Designing a nanobody against an MTH865 family protein

The starting design is a 122-residue nanobody that the model cannot place with confidence on its target, an MTH865 family protein from Haloarchaeobius. Every structure and binding effect here is a computed estimate, presumably sensible but never measured.

Target sequence: MDDDAVERELRAQLTAALESAEYPVADPFDLVPAIPGGPQTRFEVGEERYSAMELAVRLADYQSFPYESVDEVVDDVIAAMREEGLL

Starting nanobody: QVQLQESGGGLVQAGGSLRLSCAASGRTFSDLLFGWFRQAPGKEREFVAAVGPNGGRKYNADSVKGRFTISRDNAKNTVSLQMNSLKPEDTAVYYCAAIDVRSSDSGDKGYWGQGTQVTVSS

The predicted pose of the binder on its target:
């Protein structure tokens, strides 16, 4: 699977998980706990998997709250994962 | 900045119990969301349990639901994981993790401990 396909699939997973939050979201407490599967929800990235809580910890320094939409959150998560070498 | 130190790991027989502790120092403890993770040899790190600020909502991974209980003691600045009915598949290094949930903070918002070994023998 090429890098574009991995990112596209990850965006779909993140969007589905994070669209349940009430936007705008002001902090991680409004975002991660709002995920339907909770902090244990897993996201597939190629052959790797990460829980929502693990990503929240690893990417904490890249937060730009408040977020006005799910697309804003997903864009920042994708960018942060690239900076951390997870994509 | 927050520092996390785990303790309480060890060797236990299947069916037994252990209580892990995570001492947090530095930033205001009540602003932290805590989690426990574990990693067995050759496996990916997996989520175990989490607790929100001020003793808020608690979450458990399905694999440990009903057996493990996360709790926090704001007076002692500690988070605990009570592990009951332990199974060999619970053998792993257990890590404490924390997120600062205040949006106004600097870039240091995610923290990990060093890990503590739990070994469950049959």
């Amino acid at each position: 699977m090429d890098d574009d396909a991995v990112e596209r699939e990850l965006r779909a997973q993140l969007t589905a998980a994070l669209e349940s939050a009430e936007y705008p979201v002001a902090d991680p407490f409004d975002l991660v706990p709002a995920i339907p599967g909770g902090p244990q929800t897993r996201f597939e990235v190629g052959e790797e998997r990460y829980s929502a809580m693990e990503l929240a910890v690893r990417l904490a320094d890249y937060q730009s709250f408040p977020y006005e939409s799910v697309d804003e959150v997903v864009d920042d998560v994708i960018a942060a994962m690239r900076e951390e070498g997870l994509l | 900045q927050v520092q996390l130190q785990e303790s309480g790991g060890g060797l236990v027989q299947a069916g037994g119990s252990l209580r892990l502790s995570c001492a947090a120092s530095g930033r205001t403890f009540s602003d932290l969301l805590f989690g426990w993770f574990r990693q067995a040899p050759g496996k990916e790190r997996e989520f175990v349990a989490a607790v929100g600020p001020n003793g808020g909502r608690k979450y458990n991974a399905d694999s440990v639901k009903g057996r493990f209980t996360i709790s926090r003691d704001n007076a002692k600045n500690t988070v605990s994981l009570q592990m009951n009915s332990l199974k060999p598949e619970d053998t792993a290094v257990y890590y404490c993790a924390a997120i600062d949930v205040r949006s106004s903070d600097s870039g240091d918002k995610g923290y990990w401990g060093q890990g503590t070994q739990v070994t469950v023998s049959s």

Numbering runs sequentially along each chain, not by an antibody scheme. Mutations are always in the nanobody, whose binding loops are CDR1, CDR2 and CDR3.

What does Ile99Arg do, putting a charge at a hydrophobic CDR3 position with no established contacts? Predicted binding is reduced, and the start remains the running best. Neither design docks reliably, so contacts cannot explain the difference.

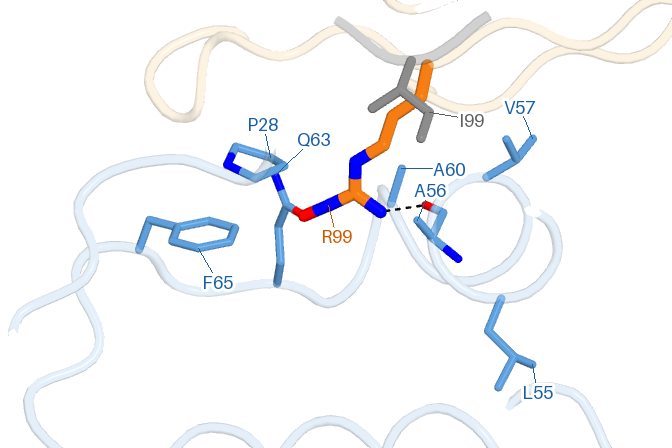
Ile99Arg near target Ala56, Val57 and Ala60, with the old side chain gray, the new one orange and target residues blue. Only one of the repeated predictions is pictured each time, with dashes for its possible hydrogen bonds; only those that persist from model to model count as bonds in the text.

What about Asp100Leu with Gly107Pro, at two more CDR3 positions without known partners? The modelled interaction gets stronger, and this variant becomes the running best. A definite pose appears, with Leu100 grazing target Gln63 and Pro107 grazing target Asp61. Removing a negative charge near an acidic target may help, as may stiffening the loop, but neither mutation is tested alone.

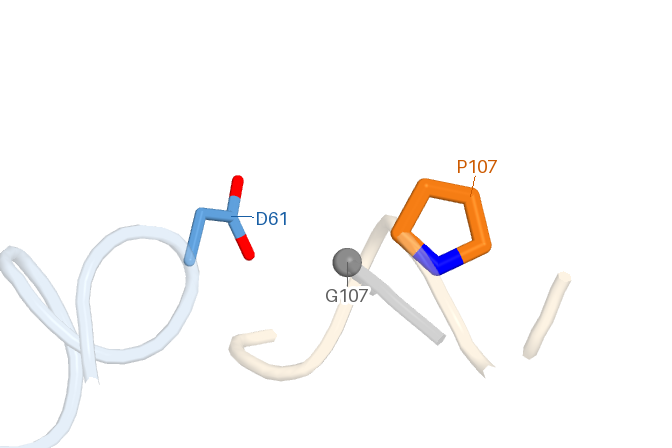
Gly107Pro beside target Asp61.

Leu33 in CDR1 rests against target Phe29 and Met53, and Tyr59 in CDR2 against target Phe29, Pro33 and Pro39. How does Leu33Ile with Tyr59Asp fare? By the model, it is less likely to bind. The pose becomes uncertain, plausibly because a small, charged aspartate cannot replace a ring on a hydrophobic patch, though isoleucine may contribute.

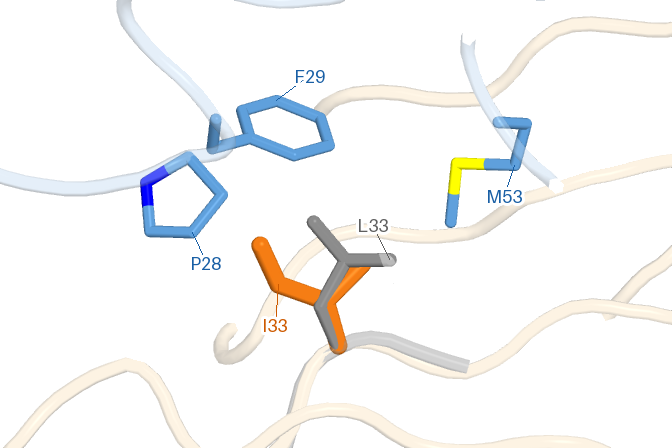
Leu33Ile with target Pro28, Phe29 and Met53.

Arg57 in CDR2 lies against target Phe29 and hydrogen bonds to its backbone, while Ala97 in CDR3 meets target Val57. What follows from Arg57His with Ala97Tyr? Predicted binding is reduced, and no reliable placement remains. Histidine may lack arginine's reach, or tyrosine may crowd a space that fits alanine.

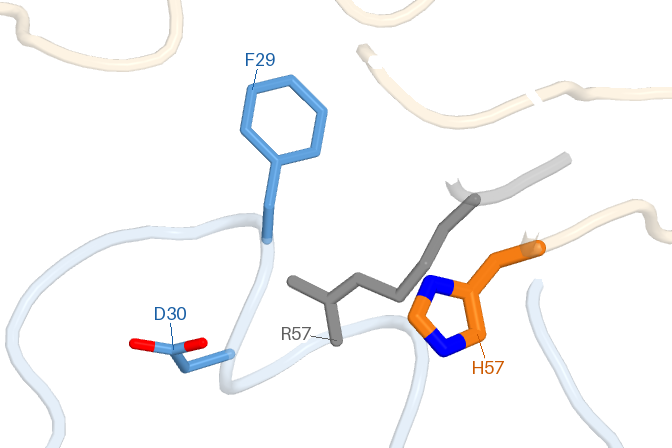
Arg57His with target Phe29 and Asp30.

Suppose that arginine on target Phe29 changes through Arg57Lys, while Tyr111Ser removes a CDR3 ring that brushes target Val57? The modelled interaction gets weaker and loses its defined pose. Lysine keeps the charge, so either arginine's shape and hydrogen bonding or the tyrosine ring probably matters.

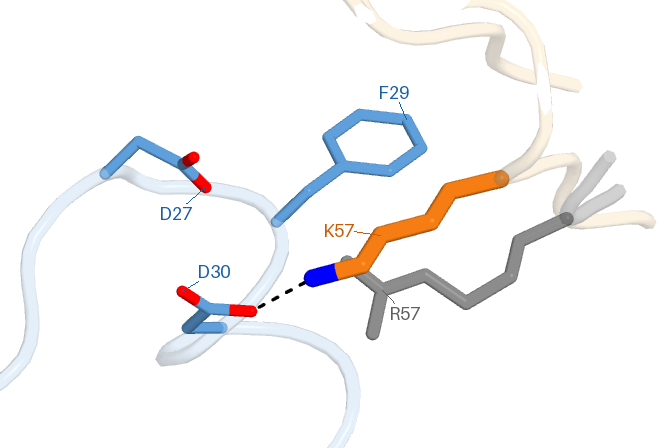
Arg57Lys with target Asp27, Phe29 and Asp30.

How do acids do at those same positions by target Phe29 and Val57, as Arg57Glu with Tyr111Glu? Predicted binding is reduced, again without a clear pose. Repulsion is a reasonable guess, since target Asp30 lies near binder position 57.

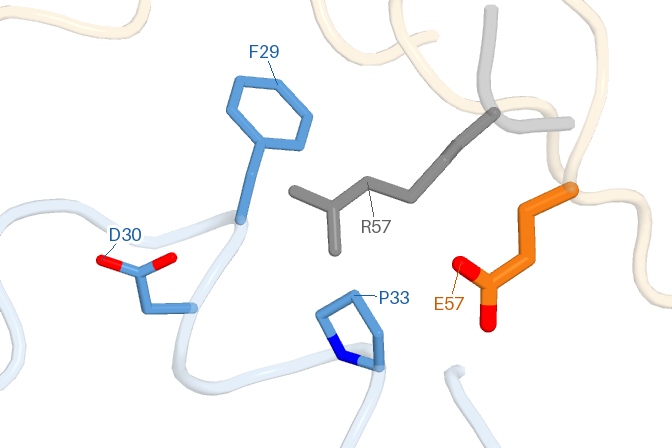
Arg57Glu with target Phe29, Asp30 and Pro33.

Leu100 only skims target Gln63, so what comes of the polar swap Leu100Asn? The variant is less likely to bind, by the model, and its placement becomes unsure. So faint a contact hardly explains this; leucine may instead support the shape of CDR3.

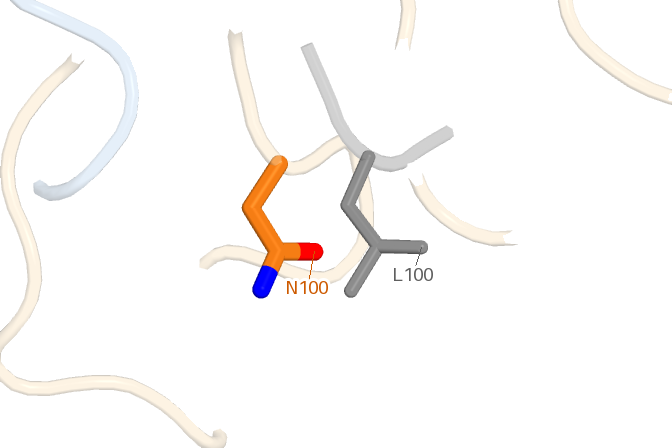
Leu100Asn, with no target residue close enough to draw.

Asp108 in CDR3 sits near target Asp61. What happens with Asp108Asn, which is similar in size but neutral? Predicted binding is greatly improved, and the mutation joins Leu100 and Pro107 in the running best. Asn108 nestles against target Ala60 and forms a backbone-to-backbone hydrogen bond with target Gln63. Binder Lys109 trades its contact with target Ala60 and its backbone hydrogen bond to target Asp61 for a salt bridge with that aspartate, and binder Trp112 reaches target Arg58. Relieving repulsion between two acids probably lets the loop settle.

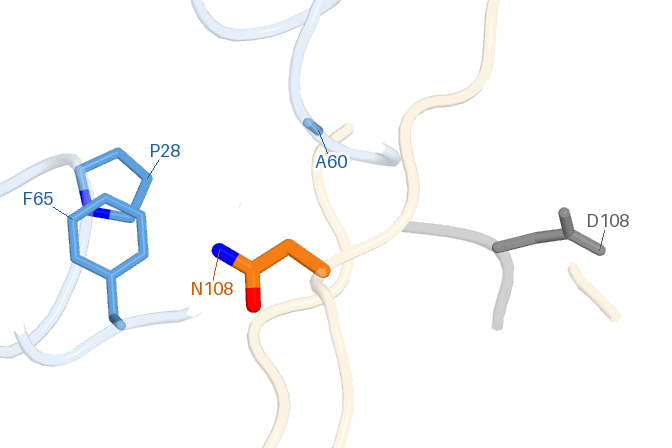
Asp108Asn with target Pro28, Ala60 and Phe65.

Tyr111 still makes only glancing contact with target Val57. What does Tyr111Asp do on its own? The modelled interaction gets much weaker. Aspartate keeps the glancing contact, but binder Ile99 and Asn108 both lose their packing against target Ala60. The ring may brace CDR3, which would also fit the earlier serine and glutamate variants.

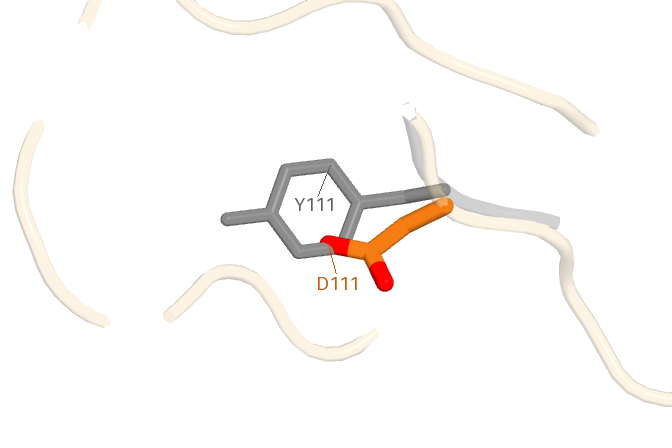
Tyr111Asp, with no target residue near enough to show.

Arg57 now has a salt bridge to target Asp30 besides its packing and hydrogen bond with target Phe29. How does the hydrophobic Arg57Ile compare? Predicted binding is reduced. Isoleucine still touches Phe29 but makes neither polar interaction, and binder Ile99 slips off target Ala60. Arginine's combination of reach, charge and hydrogen bonding seems to be what suits this site.

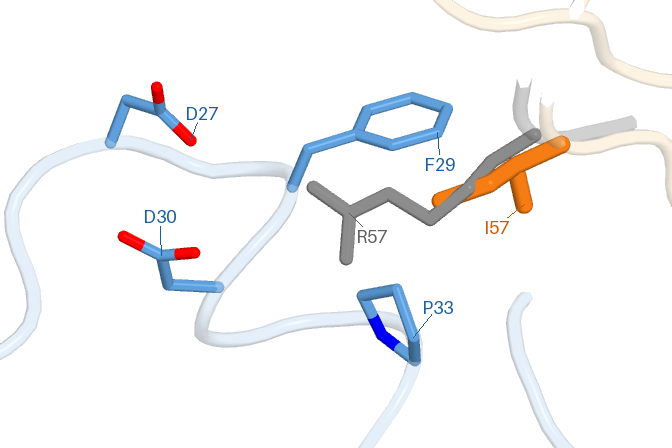
Arg57Ile with target Asp27, Phe29, Asp30 and Pro33.

Asp105 in CDR3 has no lasting contact with the target. What is the effect of Asp105Gly? By the model, the variant is more likely to bind, and it becomes the running best. Gly105 forms a main-chain hydrogen bond with the backbone of target Phe65. Glycine's flexibility may allow this approach, and shedding another negative charge may also help.

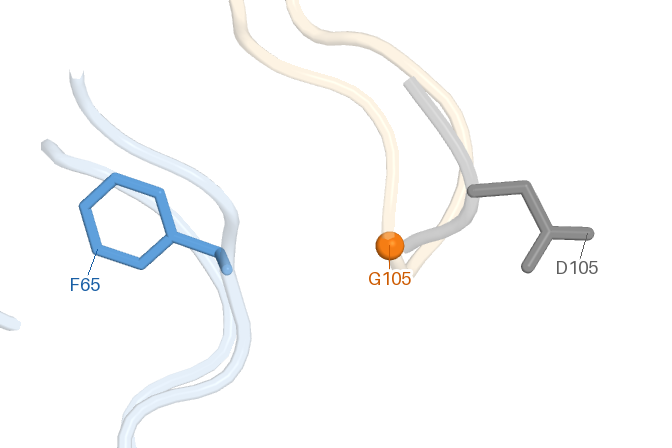
Asp105Gly beside target Phe65.

Leu33 now lies against target Pro28 and Phe29, while Pro53 in CDR2 has no steady partner. What does Leu33Ile with Pro53Arg bring? The modelled interaction gets stronger, and both mutations are carried forward. Ile33 keeps the same partners, Arg53 forms a salt bridge with target Asp27, and binder Ala50 gains contact with target Met53. The new charge pair is a plausible cause, though it is not isolated.

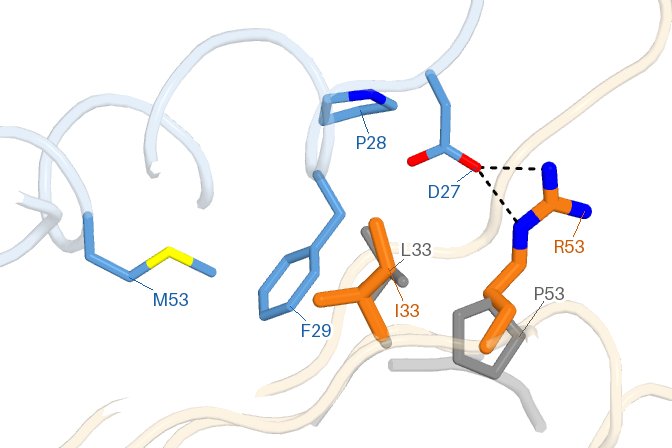
Leu33Ile and Pro53Arg with target Asp27, Pro28, Phe29 and Met53.

Gly110 in CDR3 hydrogen bonds through its backbone to target Asp61. What if Gly110Asp gives it a side chain? Predicted binding is sharply reduced, and the model no longer settles on a pose. The new acid probably repels Asp61, and the loop may also need glycine's small size.

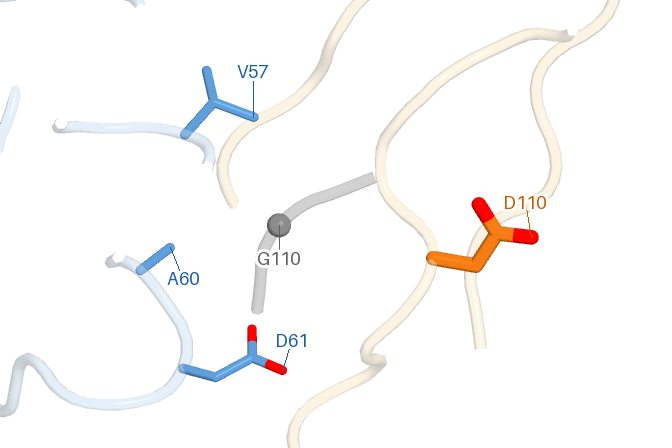
Gly110Asp with target Val57, Ala60 and Asp61.

Arg53 pairs with target Asp27, and Ile99 covers target Ala56, Val57 and Ala60. Where does the reversal Arg53Pro, combined with Ile99Val, lead? The modelled interaction gets far weaker. Pro53 finds no stable partner, and the shorter valine keeps target Val57 and Ala60 but misses Ala56. Both losses could matter, and their shares cannot be separated.

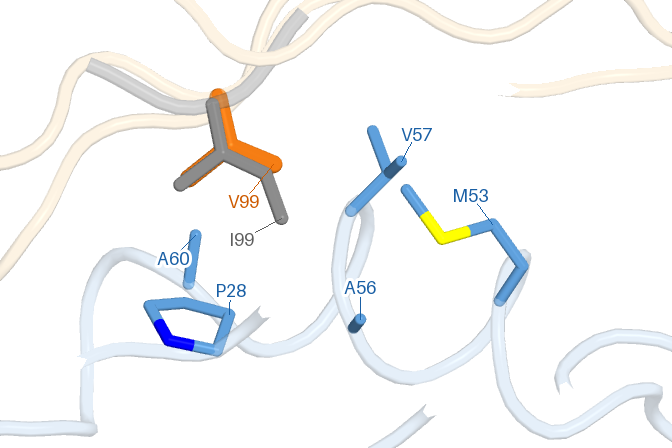
Ile99Val with target Ala56, Val57 and Ala60.

Asn108 sits against target Ala60 and now shares backbone hydrogen bonds with both it and target Gln63. How does the larger, aromatic Asn108Tyr do? It is much less likely to bind, by the model. Tyrosine contacts target Pro28 and Phe65 and hydrogen bonds to the backbone of target Ala26, but the earlier bonds disappear. Binder Ala50 also loses target Met53, and binder Ile99 loses target Ala60. The ring seems to gain its contacts by displacing more useful ones.

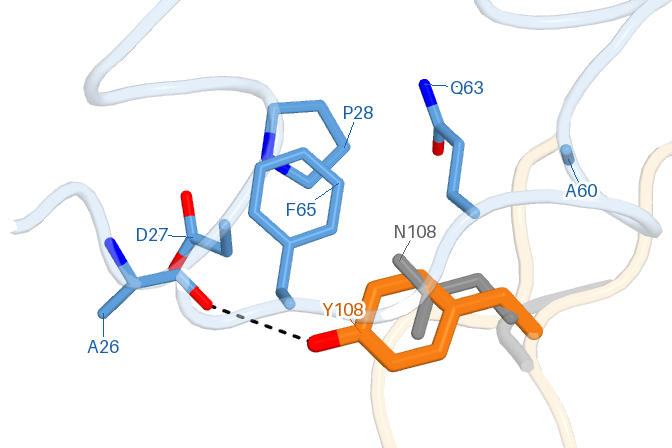
Asn108Tyr with target Ala26, Pro28, Ala60, Gln63 and Phe65.

Gly52 in CDR2 just reaches target Phe29, and Lys109 forms its salt bridge with target Asp61. What results from Gly52Thr with Lys109Gly? Predicted binding is reduced. Thr52 packs against target Phe29, but Gly109 merely brushes target Ala60 and Asp61. Binder Ala50 loses target Phe29, and binder Arg57 loses its bridge to target Asp30. The missing charge pairs probably outweigh threonine's added contact.

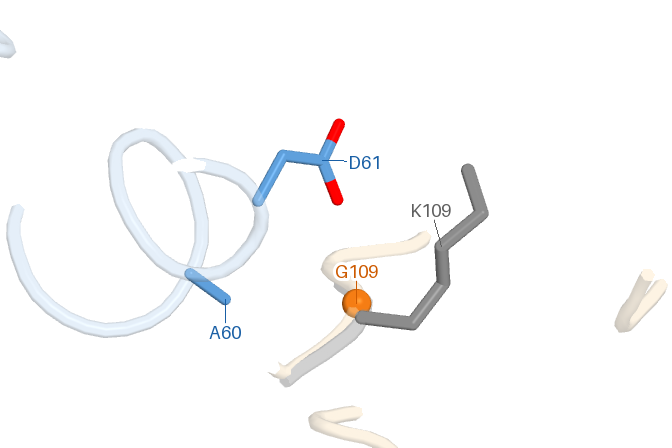
Lys109Gly with target Ala60 and Asp61.

And what of Gly52Val with Ile99His, changing the glycine beside target Phe29 and the isoleucine on target Ala56, Val57 and Ala60? The modelled interaction gets much weaker, leaving no dependable pose. Polar histidine may fit that hydrophobic helix face poorly, valine may crowd its neighbours, or both.

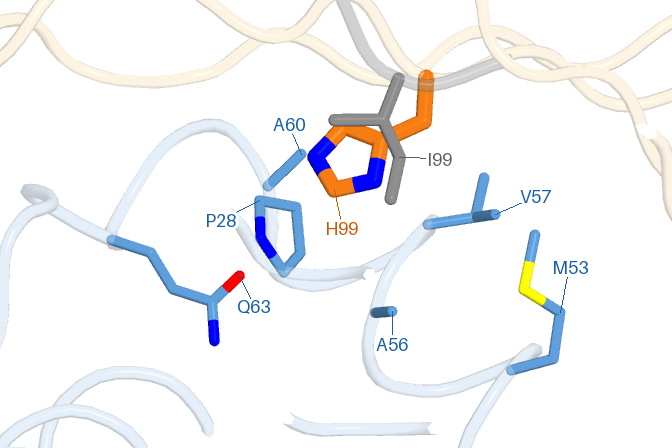
Ile99His with target Met53, Ala56, Val57 and Ala60.

The best design overall carries Leu33Ile, Pro53Arg, Asp100Leu, Asp105Gly, Gly107Pro and Asp108Asn. Its predicted binding is greatly improved over the start, and its interface is modelled with confidence.

Final nanobody: QVQLQESGGGLVQAGGSLRLSCAASGRTFSDLIFGWFRQAPGKEREFVAAVGRNGGRKYNADSVKGRFTISRDNAKNTVSLQMNSLKPEDTAVYYCAAILVRSSGSPNKGYWGQGTQVTVSS

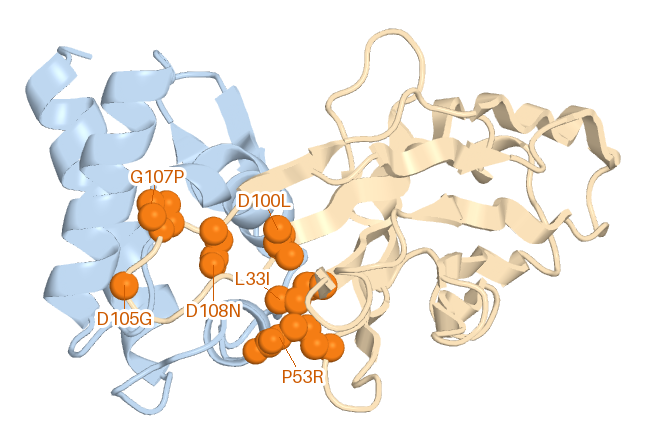
The final complex, with the target pale blue, the nanobody pale orange and side chains that differ from the start as orange spheres.

For this target, the predictions favor hydrophobic cover over two neighbouring patches. Binder Ile33, Ala50, Tyr59 and Val101 gather around target Pro28 and Phe29. Binder Ala97 and Ile99, with framework Phe37, Phe47 and Trp112, cover the target helix from Met53 to Ala60.

Around these patches, the predictions favor complementary charges: binder Arg53, Arg57 and Lys109 pair with target Asp27, Asp30 and Asp61 respectively, while framework Glu44, never varied, meets target Arg42 and Arg49. They also favor small, neutral residues at binder positions 105, 108 and 110, where the CDR3 backbone hydrogen bonds to the target between Ala60 and Phe65, and they favor keeping Leu100 and Tyr111 despite their scant contacts. By the model, the things to avoid are acids in CDR3 near target Asp61, a bulky ring at binder position 108, replacing Arg57, and probably polar residues in place of Ile99 or Tyr59.